The starting design is a 117-residue nanobody (VHH) set against L-carnitine dehydrogenase from Hyphomicrobiales, possibly just one domain of it. All structures and binding effects here are computed, and only experiments could confirm them.

Target: MLDGIDFEPVFFAPFVSSVMTVEPNWGDHHGQLNAAYYGLLFDRAVDEAVFLVGLGPHRVESRSASFVTIEAHQRFLRELRVGQEVRVTLRLVNYDDKRMHLFQELHHAREGWIAATCEQIAQHVEAGTRRVAPFPDEVLERLALMKAAHGALPIPEGLGRPVNMPIRLS

Starting binder: QVQLVESGGGLVQAGDSLRLSCAASGRTFSDLYMGWFRQAPGKERERVASIYWDGGYTDYADSVKGRFTISRDNAKRTLYLQMNTLKPEDTAVYYCAAQTKRGKGYWGQGTQVTVSS

Predicted structure:
């Protein structure tokens, strides 16, 4: 049984999240989005995207499948301010029987520029036990469809880029 | 509950323009994330363009950037694809697609576009 999904989704490429607003309590005293809250925006978008494959909070009568992020790399490209509207694009770069490789871009909702990126590995866990487990078969079927749709996208700028600064020996 | 009907396809020569339309009925049009896909004979269906509910985000396949423009008119409940500088490789059945905010997806029946050299 596929939790949280009652119908067949269409997988647009990339996935685009609902519009979100930078909340007042996420800002520093200058009104700029605190770096810690970029992760919250990315997390909300992941929740929306994986709902389409049957991951997410349990409905009243069903067990839910869940996930944890085990690795993330963020790049901060342009400052956001309290009150700005944003949206996240997300693509499924790859997956296996228990993990998803995701790449996200945080956009200004109306102007389109990219404020930040997040590349991550998310791992399936059973909600009740919190143990790592393979995805349910129905989720794997949907992940295959999403991967097929997203595979046609150009490789995003910055995919796989490590944190790096040349060491100077002097 | 959402029905999508494409129109505007046809036979044209390379370099010509066509405008595809997709009329949507049923649910509130402004709740739909919409796009155009195409499928040539013997090939898999591929993304052409997509447009967010309010028109604020658009995306294009590399093969059509600069030549095709997606747009929507929420008052007329219609999605458009303006196709300029058509090439023989643009020959395909073009499909309108929509997804609601709750994830439910819909496809149109398709309209044939044929570009002769």
């Amino acid at each position: 049984m596929l939790d949280g999904i009652d119908f067949e989704p269409v997988f647009f490429a990339p996935f685009v999240s609902s519009v979100m607003t930078v909340e007042p309590n996420w800002g520093d005293h200058h009104g700029q989005l605190n770096a810690a809250y970029y992760g919250l925006l990315f997390d909300r978008a992941v929740d929306e995207a994986v709902f389409l494959v049957g991951l997410g909070p349990h409905r009243v009568e069903s067990r839910s499948a869940s996930f944890v992020t085990i690795e993330a790399h963020q790049r901060f490209l342009r400052e956001l301010r309290v009150g700005q509207e944003v949206r996240v694009t997300l693509r499924l770069v790859n997956y296996d029987d228990k993990r998803m490789h995701l790449f996200q871009e945080l956009h200004h909702a109306r102007e389109g520029w990219i404020a930040a990126t997040c590349e991550q590995i998310a791992q399936h866990v059973e909600a009740g036990t919190r143990r790592v487990a393979p995805f349910p078969d129905e989720v794997l079927e949907r992940l295959a469809l999403m991967k097929a749709a997203h595979g046609a996208l150009p490789i995003p700028e910055g995919l796989g880029r490590p944190v790096n600064m040349p060491i100077r020996l002097s | 509950q959402v029905q999508l009907v494409e129109s505007g396809g046809g036979l044209v020569q390379a370099g010509d323009s066509l405008r595809l339309s997709c009329a949507a009925s049923g649910r509130t049009f402004s709740d739909l994330y919409m796009g155009w896909f195409r499928q040539a004979p013997g090939k898999e269906r591929e993304r052409v363009a997509s447009i967010y509910w309010d028109g604020g985000y658009t995306d294009y396949a590399d093969s059509v950037k600069g030549r095709f423009t997606i747009s929507r008119d929420n008052a007329k409940r219609t999605l458009y694809l303006q196709m300029n500088t058509l090439k023989p490789e643009d020959t395909a059945v073009y499909y309108c697609a929509a997804q609601t905010k709750r994830g439910k997806g819909y496809w149109g029946q398709g309209t044939q576009v044929t570009v002769s050299s």

Numbering runs sequentially along each chain, without an antibody scheme. The binder lies along the target's loop from F7 to V19. Its Y33, F37, A97 and Q99 gather around target F12, while CDR2 reaches target V16, V19 and the strand residues R87 and T89. Each variant is compared with the baseline, the best design so far.

## Variant 1: D54S

Problem: Does D54S weaken binding?

Solution: Yes, it is predicted to. Binder D54, in CDR2, forms a salt bridge with target R87. The serine variant has no reliable pose, so its contacts are unknown, but losing the negative charge is a plausible cause. D54 stays.

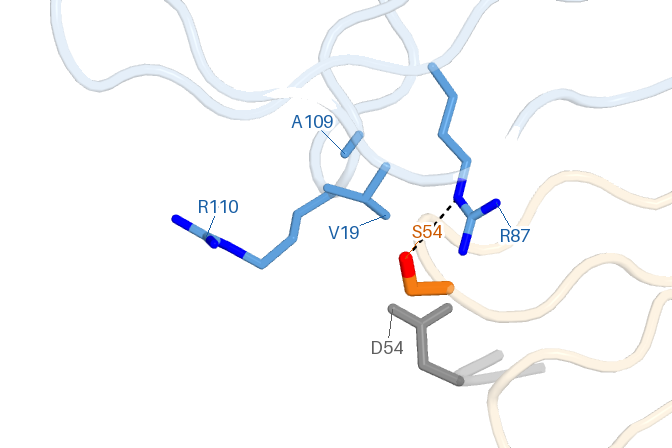
D54S near target V19, R87, A109 and R110, with the old side chain gray, the new one orange and target residues blue. Each close-up shows one of several predicted models, with close polar atoms joined by dashes; some don't hold up in repeat predictions, and the text doesn't count them.

## Variant 2: Q99L

Problem: Can the Q99L variant out-bind the baseline?

Solution: No, it falls short in the prediction. Binder Q99, in CDR3, rests against target F12 and hydrogen-bonds to the backbone of target V10. Leucine's side chain cannot make that bond, which may be why the variant finds no dependable placement. Q99 stays.

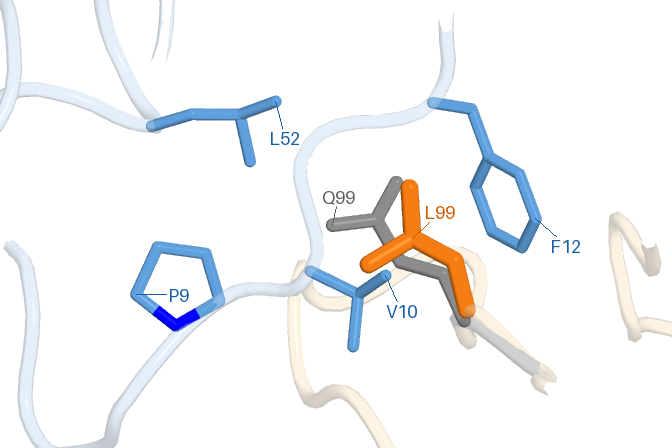
Q99L, laid onto the earlier pose, with target P9, V10, F12 and L52.

## Variant 3: D54Y

Problem: Plainly, does D54Y help or harm binding?

Solution: It is predicted to harm it. The pairing with target R87 is again given up, and the pose is uncertain. Small serine and bulky tyrosine both do worse, suggesting that charge matters more than size here. The baseline stands.

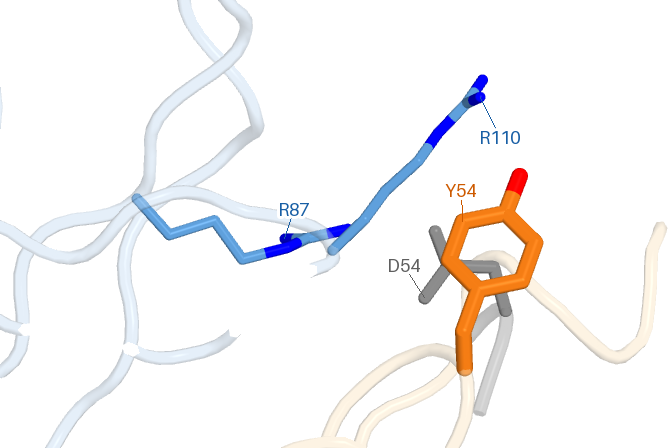
D54Y beside target R87 and R110.

## Variant 4: S50D

Problem: How does S50D measure up against the baseline?

Solution: It is expected to underperform. Binder S50, in CDR2, only grazes target F12, and the variant cannot be placed with confidence. Burying a carboxylate beside a hydrophobic ring is probably costly. S50 stays.

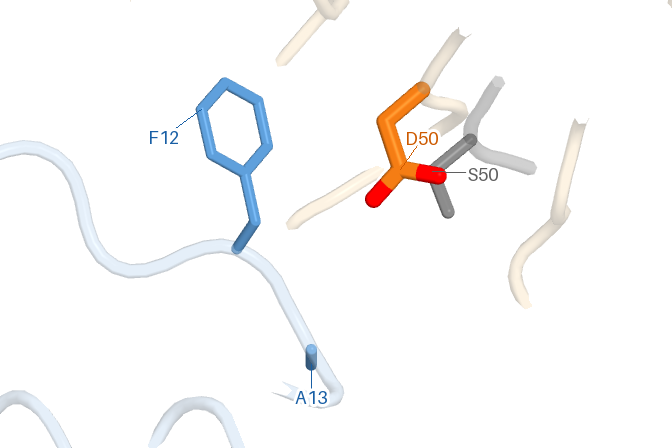
S50D near target F12 and A13.

## Variant 5: G35S+A97V+G103L

Problem: In the model, does G35S+A97V+G103L tighten or loosen the complex?

Solution: It loosens the modelled complex. In the baseline, binder G35 brushes target F12, binder A97 sits against target V10 and F12, and binder G103 skims target F7 to V10 and L52. All three side chains grow, so crowding is possible, but no trustworthy pose emerges and no single substitution can be blamed. None is kept.

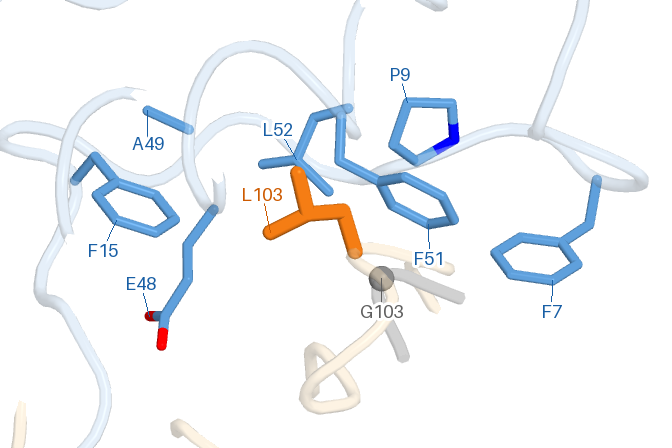
G103L, laid onto the earlier pose, with target F7, P9, F15, E48, F51 and L52.

## Variant 6: G56R

Problem: Imagine a binder differing from the baseline only by G56R. How would its affinity compare?

Solution: Predicted affinity is roughly unchanged. Binder G56, in CDR2, makes only faint contact with target R87, A109 and R110. Arginine gains a salt bridge with target E85 but brings positive charge close to target R87 and R110, and these effects may cancel. G56 stays.

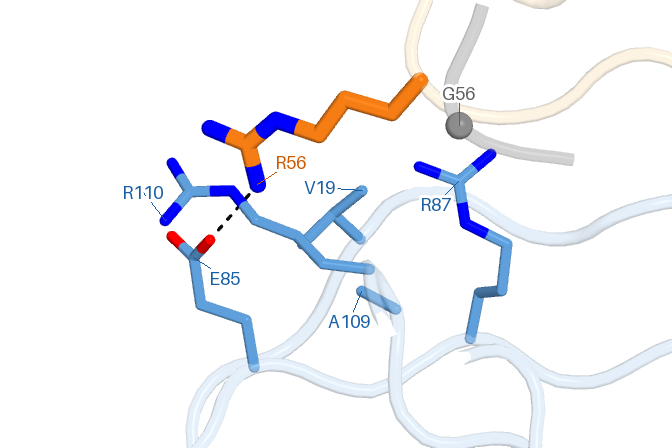
G56R among target E85, R87, A109 and R110.

## Variant 7: Y33R

Problem: Does Y33R weaken binding?

Solution: No, it strengthens predicted binding. In CDR1, arginine keeps tyrosine's packing against target F12 and V16 and adds a hydrogen bond to the backbone of target P14. That combination apparently outweighs losses elsewhere: binder R47's bond to target A13, and binder Y52's contacts with target V19. Y33R enters the baseline.

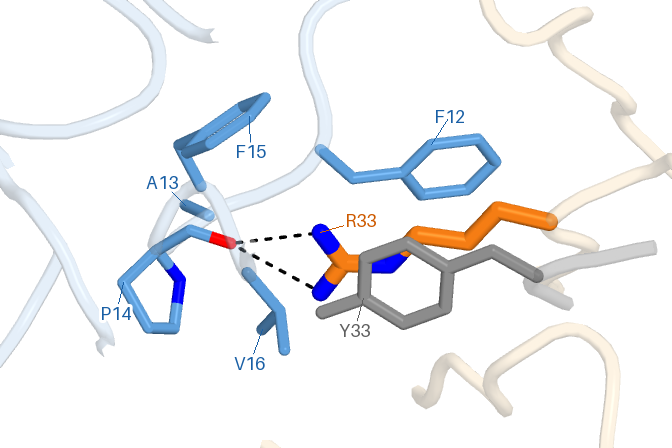
Y33R beside target F12, P14 and V16.

## Variant 8: A97Y

Problem: Can the A97Y variant out-bind the baseline?

Solution: Yes, by a wide predicted margin. Binder A97, in CDR3, now only just reaches target V10 and F12. Tyrosine packs against both and hydrogen-bonds to the V10 backbone, plausibly filling spare room.

The pose also shifts. Binder F37 meets target V10, and binder Y52 leaves target R87 and bonds to target E48, while binder R33 loses its hold on target P14 and V16. The gain may therefore extend beyond the new ring. A97Y is carried forward.

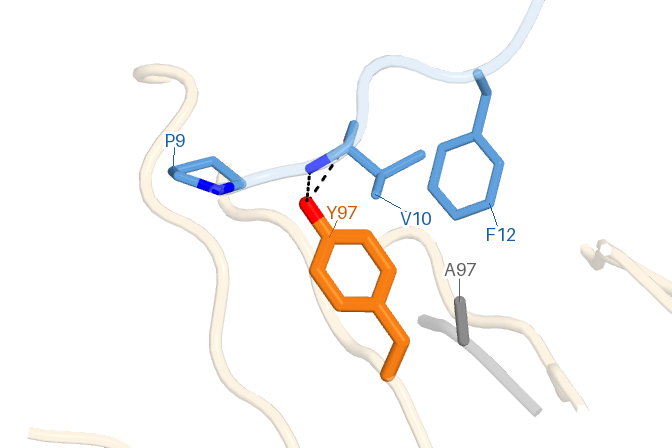
A97Y with target P9, V10 and F12.

## Variant 9: G103H

Problem: Put simply, does G103H help or harm binding?

Solution: It harms predicted binding severely. Binder G103, in CDR3, lightly touches target P9 and L52. Histidine packs against target F15, F51 and L52 and bonds to the backbone of target E48, but the pose moves. Binder Y52 trades target S17 and S18 for F12 and P14. The added contacts do not explain the decline; perhaps the loop needs glycine's small size or flexibility. G103 stays.

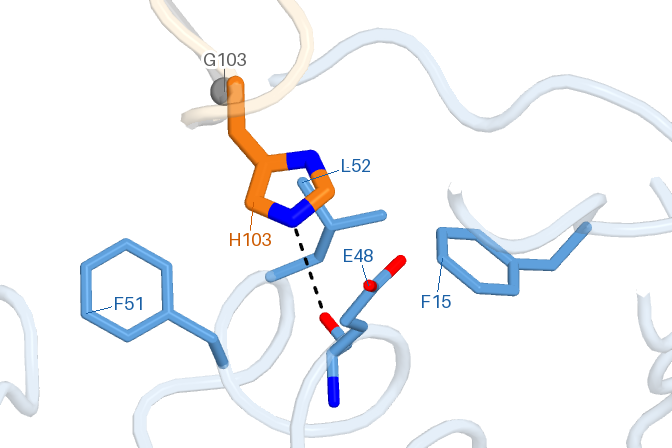
G103H, with the old binder laid onto the new pose, near target F15, E48, F51 and L52.

## Variant 10: W53R

Problem: How does W53R fare against the baseline?

Solution: It is expected to outperform it. Binder W53, in CDR2, leans on target E48. Arginine makes a salt bridge there and a hydrogen bond to target S18, likely a better match for this polar patch. Binder R33 regains target V16, while binder Y52 loses its bond to that residue's backbone. W53R is adopted.

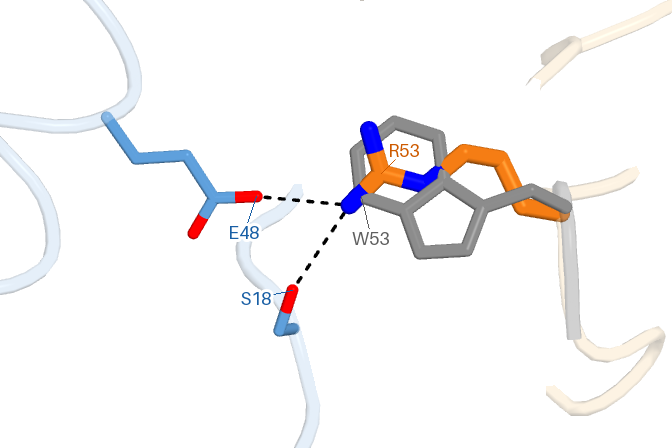
W53R with target S18 and E48.

## Variant 11: R33L+G35A+S50I

Problem: Does R33L+G35A+S50I tighten or loosen the modelled complex?

Solution: It loosens it greatly in the model. All three new side chains pack against target F12, but L33 lacks arginine's contact with target V16 and its bond to target P14, present in this baseline. The pose shifts, and binder R45 and Y95 leave target F7. Extra hydrophobic packing on F12 seems not to compensate, though individual effects cannot be separated. The baseline stands.

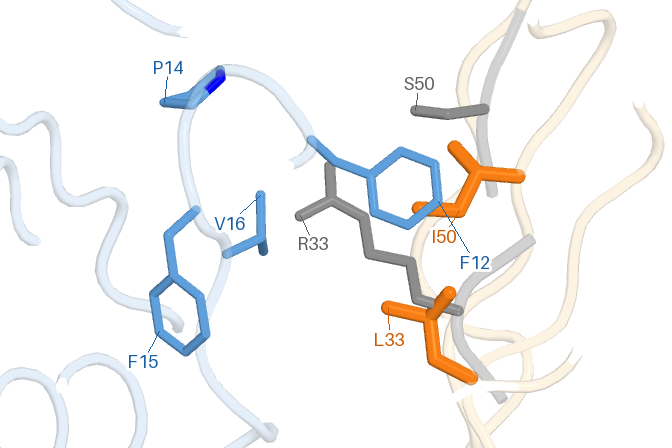
R33L and S50I with target F12, P14, F15 and V16.

## Variant 12: T28S

Problem: Suppose only T28S is changed. How would affinity compare with the baseline?

Solution: Computed affinity is comparable. Neither threonine nor serine at this CDR1 position keeps a steady contact with the target, so removing a methyl group presumably matters little. T28 stays.

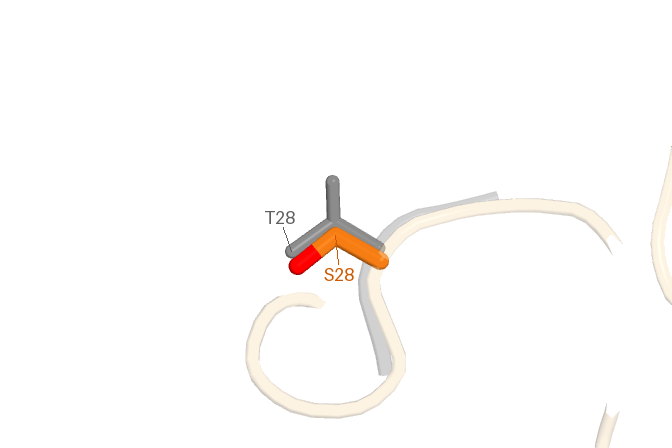
T28S, with no target residue close enough to be drawn.

## Variant 13: M34L+Y97A+T100D

Problem: Does M34L+Y97A+T100D weaken binding?

Solution: No, the model predicts stronger binding. Binder position 34 grazes target F12 before and after, and position 100 loses a light touch on target L52. Returning to A97 keeps packing on target F12 but gives up tyrosine's contacts with target V10.

As the pose shifts, binder G103 and G105 form backbone-to-backbone hydrogen bonds with target V10 and E8 respectively, and binder K104 settles on target F7. This pairing may outweigh the loss of binder F37, R45 and Y52 contacts with target V10, F7 and S18. No substitution can be credited alone, and all three are kept.

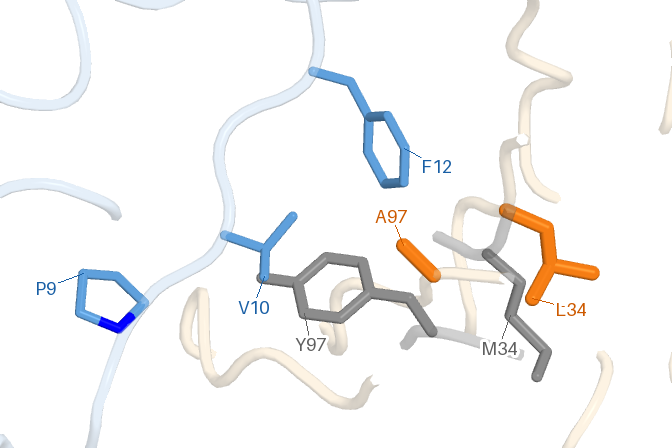
Y97A and M34L with target P9, V10 and F12.

## Variant 14: G105L

Problem: Can the G105L variant out-bind the baseline?

Solution: No, it falls far short in the prediction. Leucine packs against target P9 and F11, but glycine's backbone bond to target E8 disappears. So do the bonds from binder Q99 and G103 to target V10, and binder K104's contact with target F7. The side chain probably disrupts the close backbone pairing along CDR3. G105 stays.

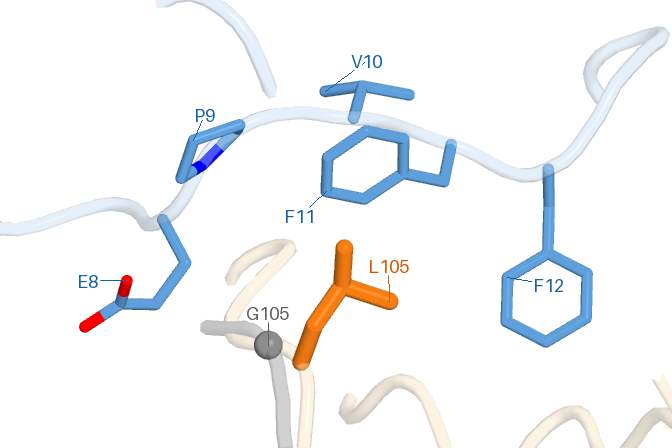
G105L along target E8 to F12.

## Variant 15: R33K

Problem: In plain terms, does R33K help or harm binding?

Solution: It does large predicted harm. Lysine keeps the charge and the packing on target F12, but exchanges arginine's packing on target V16 and bond to target P14 for a bond to the V16 backbone. Binder G103 loses its bond to target V10, although binder Y52 and Q99 gain contacts. Arginine's reach and flat, hydrogen-bonding tip seem to matter beyond charge alone. R33 stays.

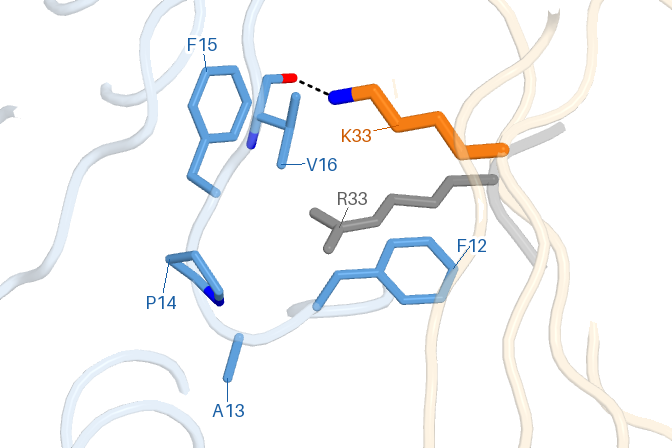
R33K with target F12, P14 and V16.

## What the target wants

The best design is variant 13, which differs from the start by Y33R+M34L+W53R+T100D. It is predicted to bind far better than the starting design, with a confidently modelled interface.

Final binder: QVQLVESGGGLVQAGDSLRLSCAASGRTFSDLRLGWFRQAPGKERERVASIYRDGGYTDYADSVKGRFTISRDNAKRTLYLQMNTLKPEDTAVYYCAAQDKRGKGYWGQGTQVTVSS

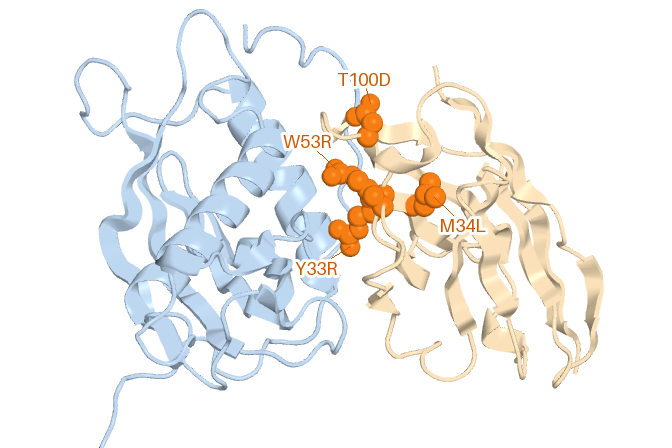
The whole final complex, target pale blue and binder pale orange, with side chains that differ from the start as orange spheres.

The predictions favor a binder that surrounds target F12 while hydrogen-bonding to the backbone of the same loop. Binder R33, F37, S50, A97 and Q99 enclose that ring. Arginine is the favored residue at 33, reaching target P14 and V16, and glutamine at 99 bonds to target V10. Position 97 depends on context: tyrosine helps in one setting, yet the best design has alanine.

Along CDR3, the predictions favor glycines at 103 and 105, pairing with the backbone of target V10 and E8. Binder R102 and K104 cover target F7, and binder W107 covers target V10.

In CDR2, they favor an acid at 54 facing target R87, flanked by the aromatic Y52 and Y57 over target V16. Arginine is preferred to tryptophan at 53, although it is not among the main final contacts.

The changes to avoid, by these predictions, are removing the charge at 54, placing an acid beside target F12, replacing R33 with lysine, and trading backbone hydrogen bonds or CDR3 glycines for bulkier packing.